Tuning an antibody against a helix-turn-helix regulator

The surface this antibody covers is a patch of helices and a connecting loop, mixing charged, polar and nonpolar side chains. It belongs to a helix-turn-helix transcriptional regulator from Hyphomicrobiales. Every structure and outcome here comes from a computer prediction rather than a measurement.

Target: MGKFETSRGPEEITDLSLRERECLLWVARGKSSWDIGVILGISENTVNFHMKNVMRKLNVSSRTVAAMKAVESRIIEL

Starting antibody Fv: VH: QVQLVQSGAEVKKPGASVKVSCKAFGYTFTNIDIHWVRQAPGQGLEWVGWISPYSGRANYAQKFQGRVTMTRDTSISTAYMELSRLRSDDTAVYYCARFGDYYSAFAIWGQGTMVTVSS VL: DIQMTQSPSSVSASVGDRVTIACRASESIDKDLNWYQQRPGKAPQLLIYAASSLQSGVPSRFSGSGSGTDFTLTINSLQPEDFATYYCQQDDGTRWTFGGGTKLEIK

Predicted complex (target, then binder):
Amino acid sequence: MGKFETSRGPEEITDLSLRERECLLWVARGKSSWDIGVILGISENTVNFHMKNVMRKLNVSSRTVAAMKAVESRIIEL
Amino acid sequence: QVQLVQSGAEVKKPGASVKVSCKAFGYTFTNIDIHWVRQAPGQGLEWVGWISPYSGRANYAQKFQGRVTMTRDTSISTAYMELSRLRSDDTAVYYCARFGDYYSAFAIWGQGTMVTVSS
Amino acid sequence: DIQMTQSPSSVSASVGDRVTIACRASESIDKDLNWYQQRPGKAPQLLIYAASSLQSGVPSRFSGSGSGTDFTLTINSLQPEDFATYYCQQDDGTRWTFGGGTKLEIK
Repeated sequence: MGKFETSRGPEEITDLSLRERECLLWVARGKSSWDIGVILGISENTVNFHMKNVMRKLNVSSRTVAAMKAVESRIIEL
Repeated sequence: QVQLVQSGAEVKKPGASVKVSCKAFGYTFTNIDIHWVRQAPGQGLEWVGWISPYSGRANYAQKFQGRVTMTRDTSISTAYMELSRLRSDDTAVYYCARFGDYYSAFAIWGQGTMVTVSS
Repeated sequence: DIQMTQSPSSVSASVGDRVTIACRASESIDKDLNWYQQRPGKAPQLLIYAASSLQSGVPSRFSGSGSGTDFTLTINSLQPEDFATYYCQQDDGTRWTFGGGTKLEIK
């Protein structure tokens, strides 16, 4: 038994930046880094940078898992 | 050690062009964008644009569209910013900068290049 | 576009003083706000990212707070090397809007 605990584990889960959320949302919609860069007006390097930080903050090793975890946790909505 | 090293000061006449270089050390040059920011004497910071060293794609602030060109040479890990049709209010220190390892904030700056436009 | 307004434009203070500098965004930017220090004749240096996170190597007397539209940089015990100009900056992957700066001068 227990109640939901606030996330007290890795400090990295606490907050995604606005751009990290946008990039993650488009990843969840199946877009490549190049495509996301075109959509958001940033380079593919910047998209990759944001996604690396998202994966680190969510403690996952792939974009697919990051997107799934974020949808399950209501961090993003499709 | 990660650093950005810029070319030396330039003195130009109105109507000329200037090309400032920014050489990267200590990291994989193609993996992180180079941004350019300028500062006129006694004034604040003004973003000019970015270039992806991987693709060569660049994006410029509206104010500079049509006068600025950003390029790079990956063989020498160097980015360039060229500003044409110079006028006296282009007198400024021009900085290159890049993100730090973990956040989209300008953690690494070049030392700056003074460009003076005078008759 | 998001506009960043800093206040005051300058402040005079003495070594040991506590100084606060405000930055306001024209619309909510959550915690996507960075602070930079610029000493005369030098390139800017990152102090704080994500509103309150101290960059590596920055003394603990610097702190940042705020979210949404209102942000504050605080220097708790002013040191001689802290006399510089301070800029806030909105951390938007497509727009990098700086505040107008706050010059911190010795009294």

Binder residues carry H: or L: for the heavy or light chain, target residues have no prefix, and numbering is sequential along each chain. Initially, the heavy chain gathers around Ile42 through Thr46, while the light chain meets Leu18, Arg19 and Gly41. Each variant is built on the best design so far and compared with it, and its swaps are kept only if it comes out ahead.

1. Q: What does H:Y102D/L:D92F do? A: It comes out ahead in the prediction, and both swaps are kept. In CDR-L3, L:Asp92 only grazes Arg19, whereas phenylalanine rests against Leu18 and Arg19 and adds a backbone hydrogen bond to the latter. H:102 stays peripheral, and H:Arg57 gains a salt bridge to Glu44. Covering nonpolar surface with a ring plausibly helps, though neither swap is tested alone.

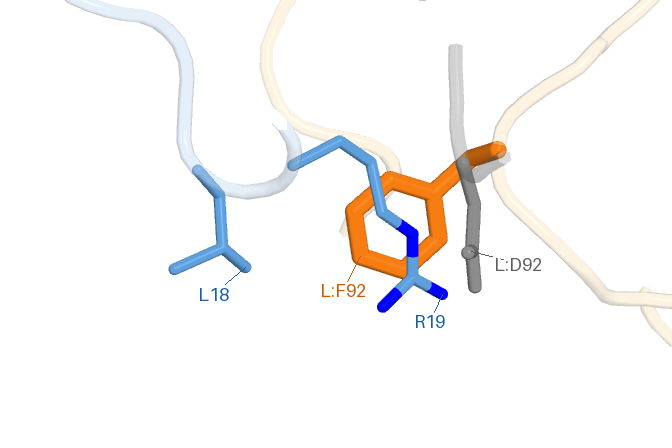
L:D92F beside Leu18 and Arg19, with the old side chain gray, the new one orange and target residues blue. Dashes in these pictures mark polar contacts in a single prediction; the description keeps to bonds found in a majority of the models.

2. Q: How does H:T30Y/H:S52Y/H:R57M fare? A: It falls far behind, with no reliable predicted placement. Beforehand, H:Ser52 and H:Arg57 in CDR-H2 both engage Glu44. Tyrosine may crowd that spot, and methionine cannot form a salt bridge.

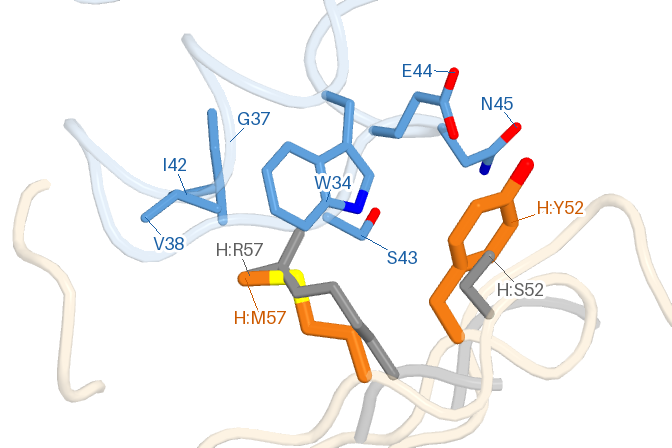
H:R57M and H:S52Y near Trp34, Ile42 and Glu44.

3. Q: What about H:T30L/H:N31D/H:Y103S? A: The prediction puts it far behind, and the binder shifts. H:Tyr103 lies against Thr46, Phe49 and His50, while serine merely brushes Phe49. Neither new CDR-H1 residue holds a steady contact, so the backbone hydrogen bond from H:30 to Asn45 disappears too.

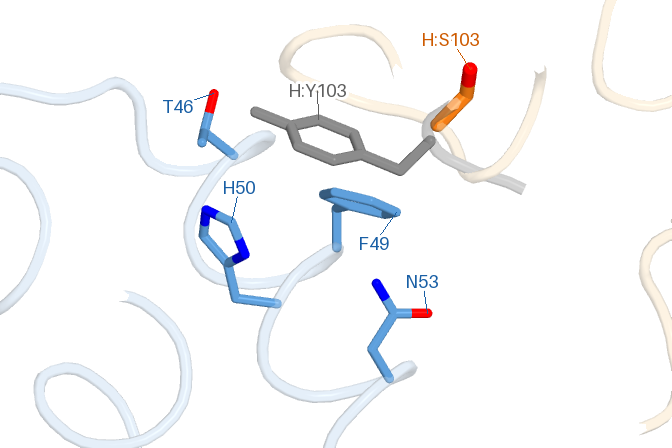
H:Y103S with Thr46, Phe49 and His50.

4. Q: What follows from L:D30R/L:D32Q? A: This variant comes out far behind, without a dependable pose. L:Asp30 in CDR-L1 had hydrogen-bonded to the Leu18 backbone. Arginine's side chain cannot accept such a bond, a possible cause, although L:32 also loses its negative charge near Arg19.

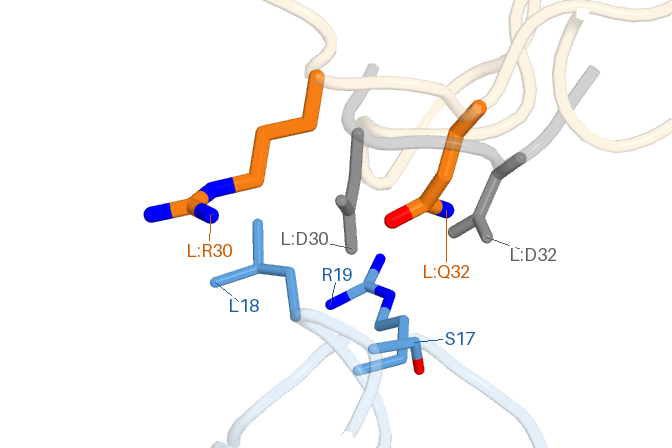
L:D30R and L:D32Q beside Ser17, Leu18 and Arg19.

5. Q: Where does H:T30F/H:N59D/H:Y103F land? A: Far behind in the prediction, with its position uncertain. The swaps add bulk near Asn45, place a charge near Gly41 and remove a hydroxyl from the ring against Phe49. The contacts do not reveal which matters.

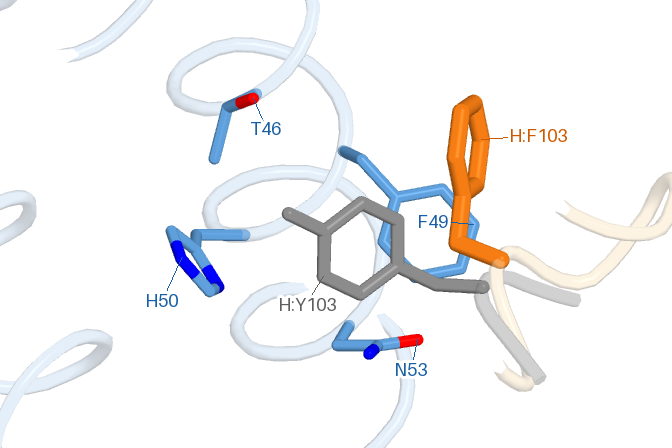
H:Y103F overlaid on the earlier pose, near Thr46, Phe49 and His50.

6. Q: How does H:D102V/L:D30W/L:F92H compare? A: It trails by a wide margin and cannot be placed reliably. Both light-chain residues that hold Leu18 change together, which may undermine that side of the interface.

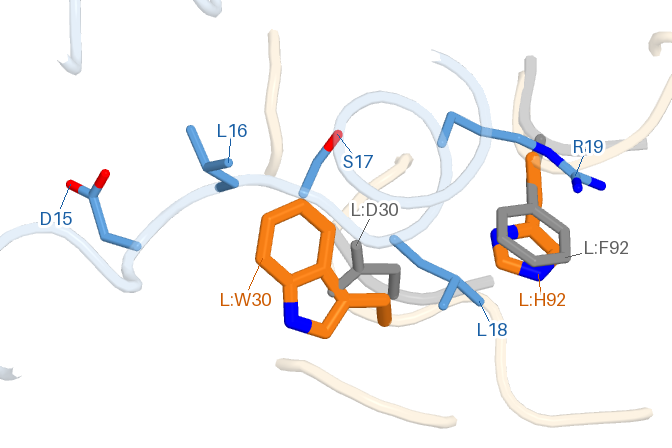
L:F92H and L:D30W overlaid on the earlier pose, near Leu18 and Arg19.

7. Q: What happens with H:N31E/H:Y54Q/H:Y103V? A: The prediction places it ahead, and all three swaps carry forward. H:54 trades tyrosine's packing against Glu44 for glutamine's hydrogen bond to Asn45, which H:Ser52 now also bonds. H:Glu31 remains marginal. H:Val103 gives up most of tyrosine's contacts, but H:Phe99 and H:Ser104 settle against Phe49. Richer hydrogen bonding and CDR-H3 repacking may outweigh the lost rings.

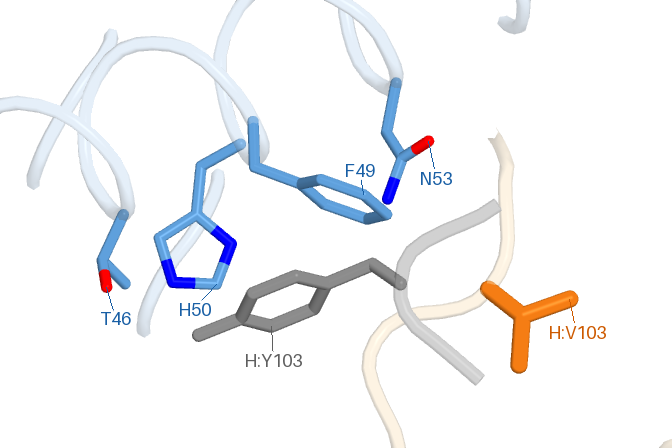
H:Y103V with Thr46, Phe49 and His50.

8. Q: And H:D101Y/L:F92E/L:T94Q? A: It comes out far behind. H:Tyr101 retains the backbone bond to Lys52, and L:Gln94 adds a bond to the Leu40 backbone. However, L:Glu92 scarcely reaches Leu18 and Arg19, and L:Asp30 loses its hydrogen bond. This suggests that covering the patch matters more than offering Arg19 an opposite charge.

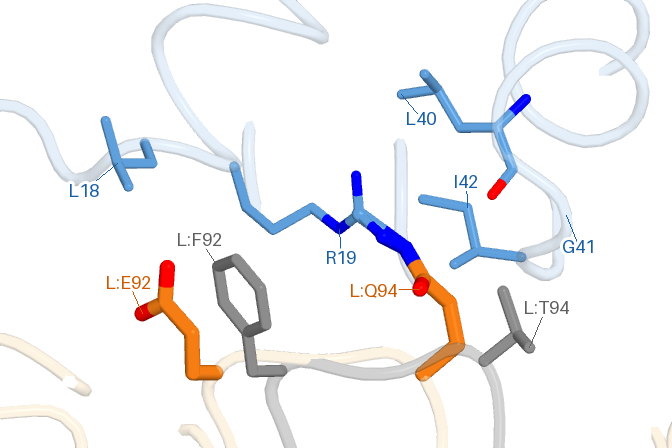
L:T94Q and L:F92E near Leu18, Arg19, Leu40 and Gly41.

9. Q: What does H:F99W do alone? A: It comes out ahead in the prediction and joins the best design so far. Phenylalanine at this CDR-H3 position leans on Phe49, while tryptophan lies against Asn45 and Thr46. H:Gln54 also gains packing with Glu44. The larger ring probably fills the space beside the hydrogen-bond network better.

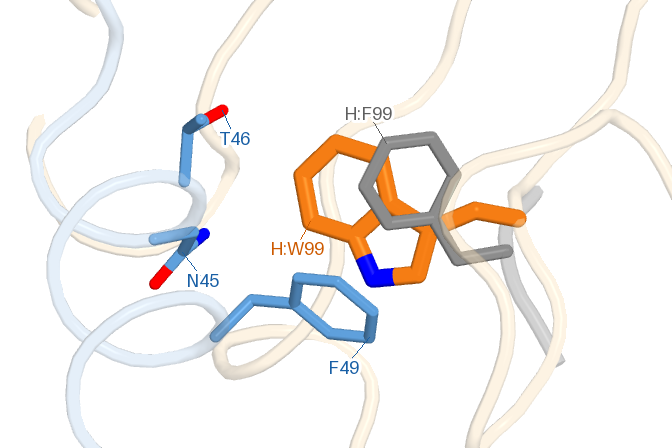
H:F99W with Asn45, Thr46 and Phe49.

10. Q: How does H:S52D/L:D30W turn out? A: It lands far behind. H:Asp52 still bonds Asn45 but puts a negative charge beside Glu44, and H:Ser55 loses its bonds to that glutamate, consistent with repulsion. Meanwhile, L:Trp30 only skims the target, giving up the Leu18 backbone bond.

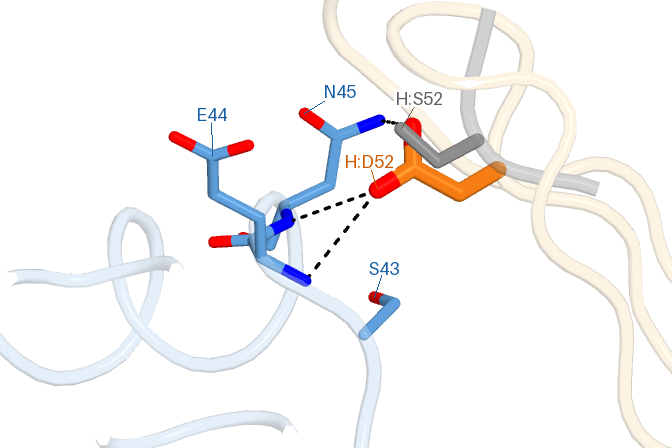
H:S52D beside Ser43, Glu44 and Asn45.

11. Q: What comes of L:D30N/L:K31Y? A: The pair comes out behind in the prediction. Despite its similar shape, asparagine loses aspartate's hold on Leu18, and L:Tyr31 offers only a glancing touch on Lys3. L:Phe92 also stops packing against Arg19. The charge at L:30 may therefore matter.

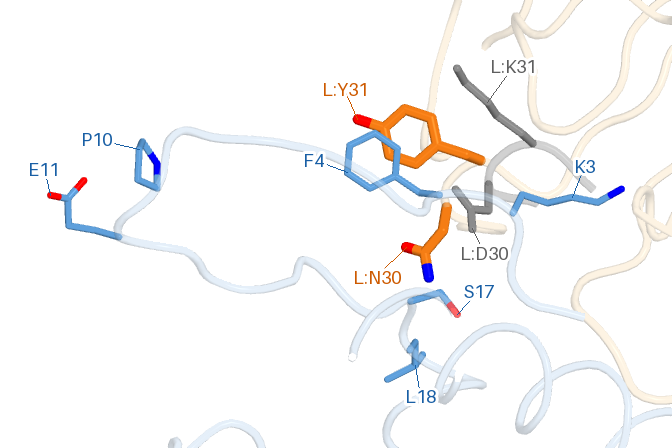
L:D30N and L:K31Y near Lys3, Ser17 and Leu18.

12. Q: What about L:D30L by itself? A: The prediction puts it behind. Leucine still sits against Leu18 but cannot hydrogen-bond through its side chain, and L:Phe92 loses its packing with Arg19. Nonpolar contact alone appears insufficient here.

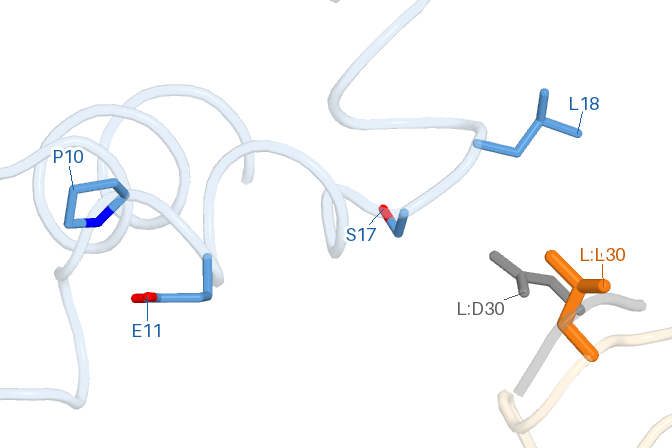
L:D30L with Ser17 and Leu18.

13. Q: How does H:D33L fare? A: It drops far behind, and no trustworthy pose emerges. H:Asp33 in CDR-H1 hydrogen-bonds to Ser43 and Asn45. Leucine is similarly branched but can make neither bond, so this polar anchor looks central.

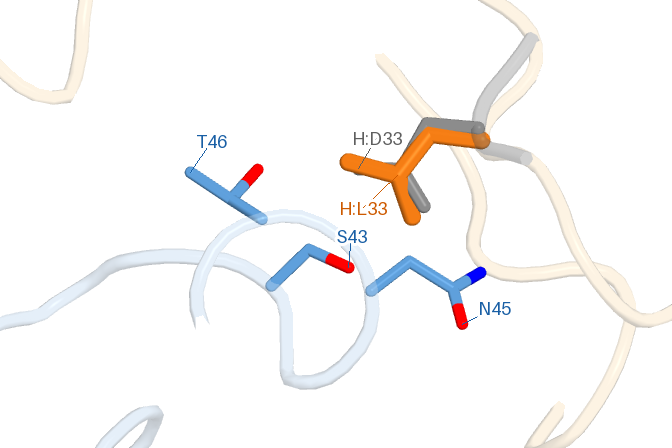
H:D33L overlaid on the earlier pose, beside Ser43, Asn45 and Thr46.

14. Q: Where does H:T30H/H:R57Q/L:F92D stand? A: Far behind in the prediction. H:His30 preserves the backbone bond to Asn45, but H:Gln57 loses arginine's packing with Trp34, its bond to the Ile42 backbone and its salt bridge to Glu44. L:Asp92 lets go of Leu18. Either set of losses could be responsible.

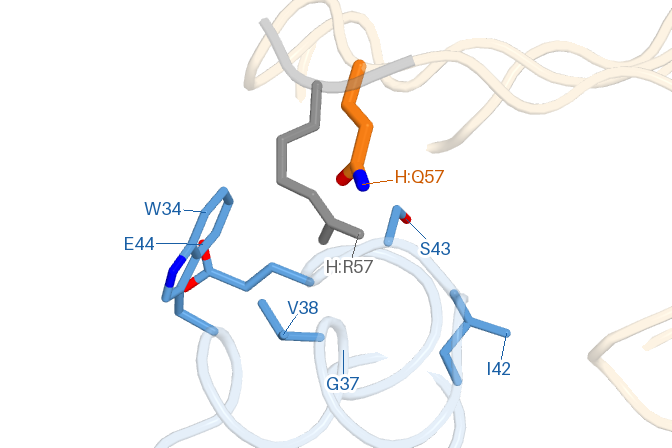
H:R57Q near Trp34, Ile42 and Glu44.

15. Q: What is the effect of H:S55N/H:R57S? A: This variant comes out behind. H:Asn55 only grazes Trp34 and Glu44, both of which serine had engaged, and H:Ser57 makes no lasting contact. H:Ser52 and H:Gln54 lose hydrogen bonds too, suggesting that CDR-H2 works as a unit.

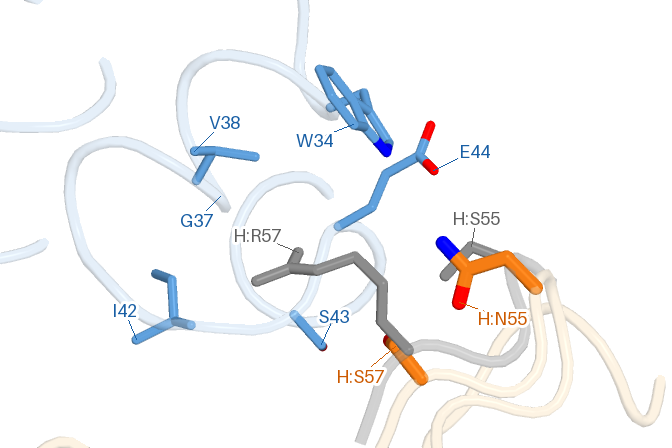
H:R57S and H:S55N near Trp34, Ile42 and Glu44.

16. Q: How does H:W50Y compare? A: It comes out about level in the prediction, so tryptophan stays. Tyrosine keeps the packing against Ser43 and bonds to its backbone, but the Ile42 contact and the H:Arg57 salt bridge go. Gains and losses may cancel.

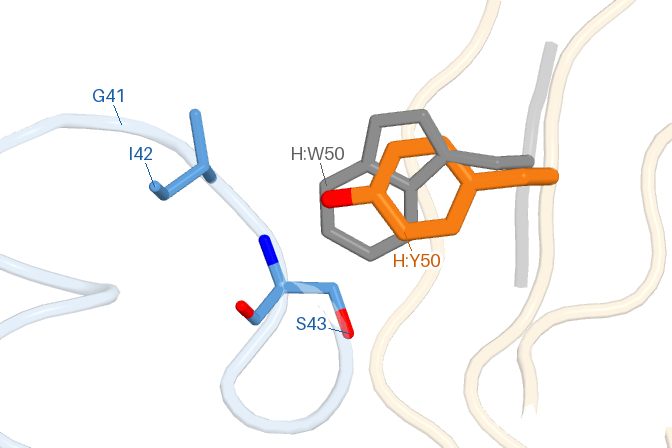
H:W50Y beside Gly41, Ile42 and Ser43.

17. Q: What happens with H:G100E? A: The prediction leaves it far behind. Glycine just brushes Phe49, and glutamate finds no steady partner. H:Asp101 picks up Thr46 and Phe49, while CDR-H2 loses contacts with Glu44 and Asn45. Glycine may permit a CDR-H3 shape that the wider interface depends on.

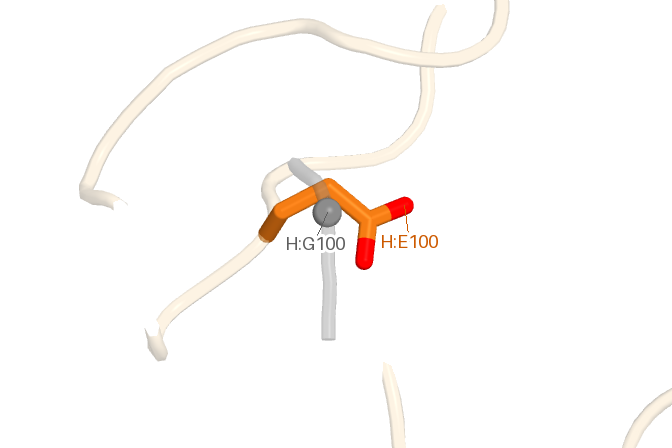
H:G100E with the old binder overlaid on the new pose and no target residue near enough to draw.

18. Q: What does H:W50T/H:Q54Y/L:F92Q do? A: It comes out far behind, lacking a reliable placement. The swaps remove the rings against Ile42 and Leu18, along with the glutamine that bonds Asn45. Since earlier designs accommodate H:Tyr54, the lost rings are the likelier cause.

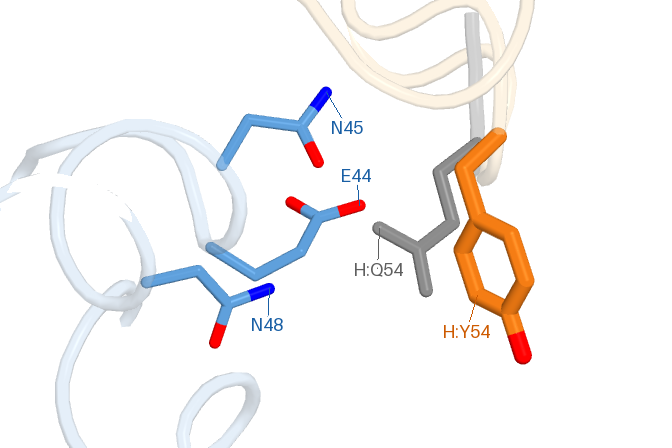
H:Q54Y overlaid on the earlier pose, near Glu44, Asn45 and Asn48.

The best design overall is variant 9, which is predicted to be far ahead of the start. It carries H:N31E/H:Y54Q/H:F99W/H:Y102D/H:Y103V/L:D92F.

Final sequence: VH: QVQLVQSGAEVKKPGASVKVSCKAFGYTFTEIDIHWVRQAPGQGLEWVGWISPQSGRANYAQKFQGRVTMTRDTSISTAYMELSRLRSDDTAVYYCARWGDDVSAFAIWGQGTMVTVSS VL: DIQMTQSPSSVSASVGDRVTIACRASESIDKDLNWYQQRPGKAPQLLIYAASSLQSGVPSRFSGSGSGTDFTLTINSLQPEDFATYYCQQDFGTRWTFGGGTKLEIK

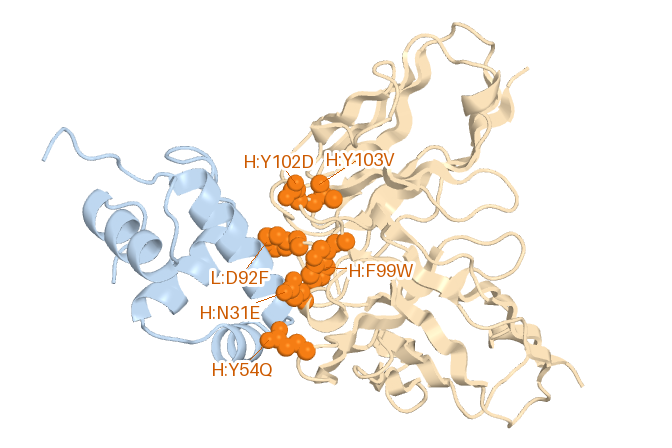
The whole final complex, with the target pale blue, the binder pale orange and side chains that differ from the start as orange spheres.

The predictions favor a polar network around Ser43, Glu44 and Asn45: aspartate at H:33, small serines at H:52 and H:55, glutamine at H:54 and arginine at H:57. Aromatic rings flank it, with tryptophan at H:99 and tryptophan or tyrosine at H:50. Further along CDR-H3, H:Asp101 and H:Asp102 meet Lys52, and H:Ser104 rests against Phe49. At Leu18 and Arg19, the favored pairing is a hydrogen-bonding aspartate at L:30 and phenylalanine at L:92.

The modelled outcomes argue against nonpolar replacements for H:Asp33 or L:Asp30, and against glutamate in place of H:Gly100. Less directly, because those swaps come in groups, they also disfavor negative charge beside Glu44, losing H:Arg57 and making L:92 polar.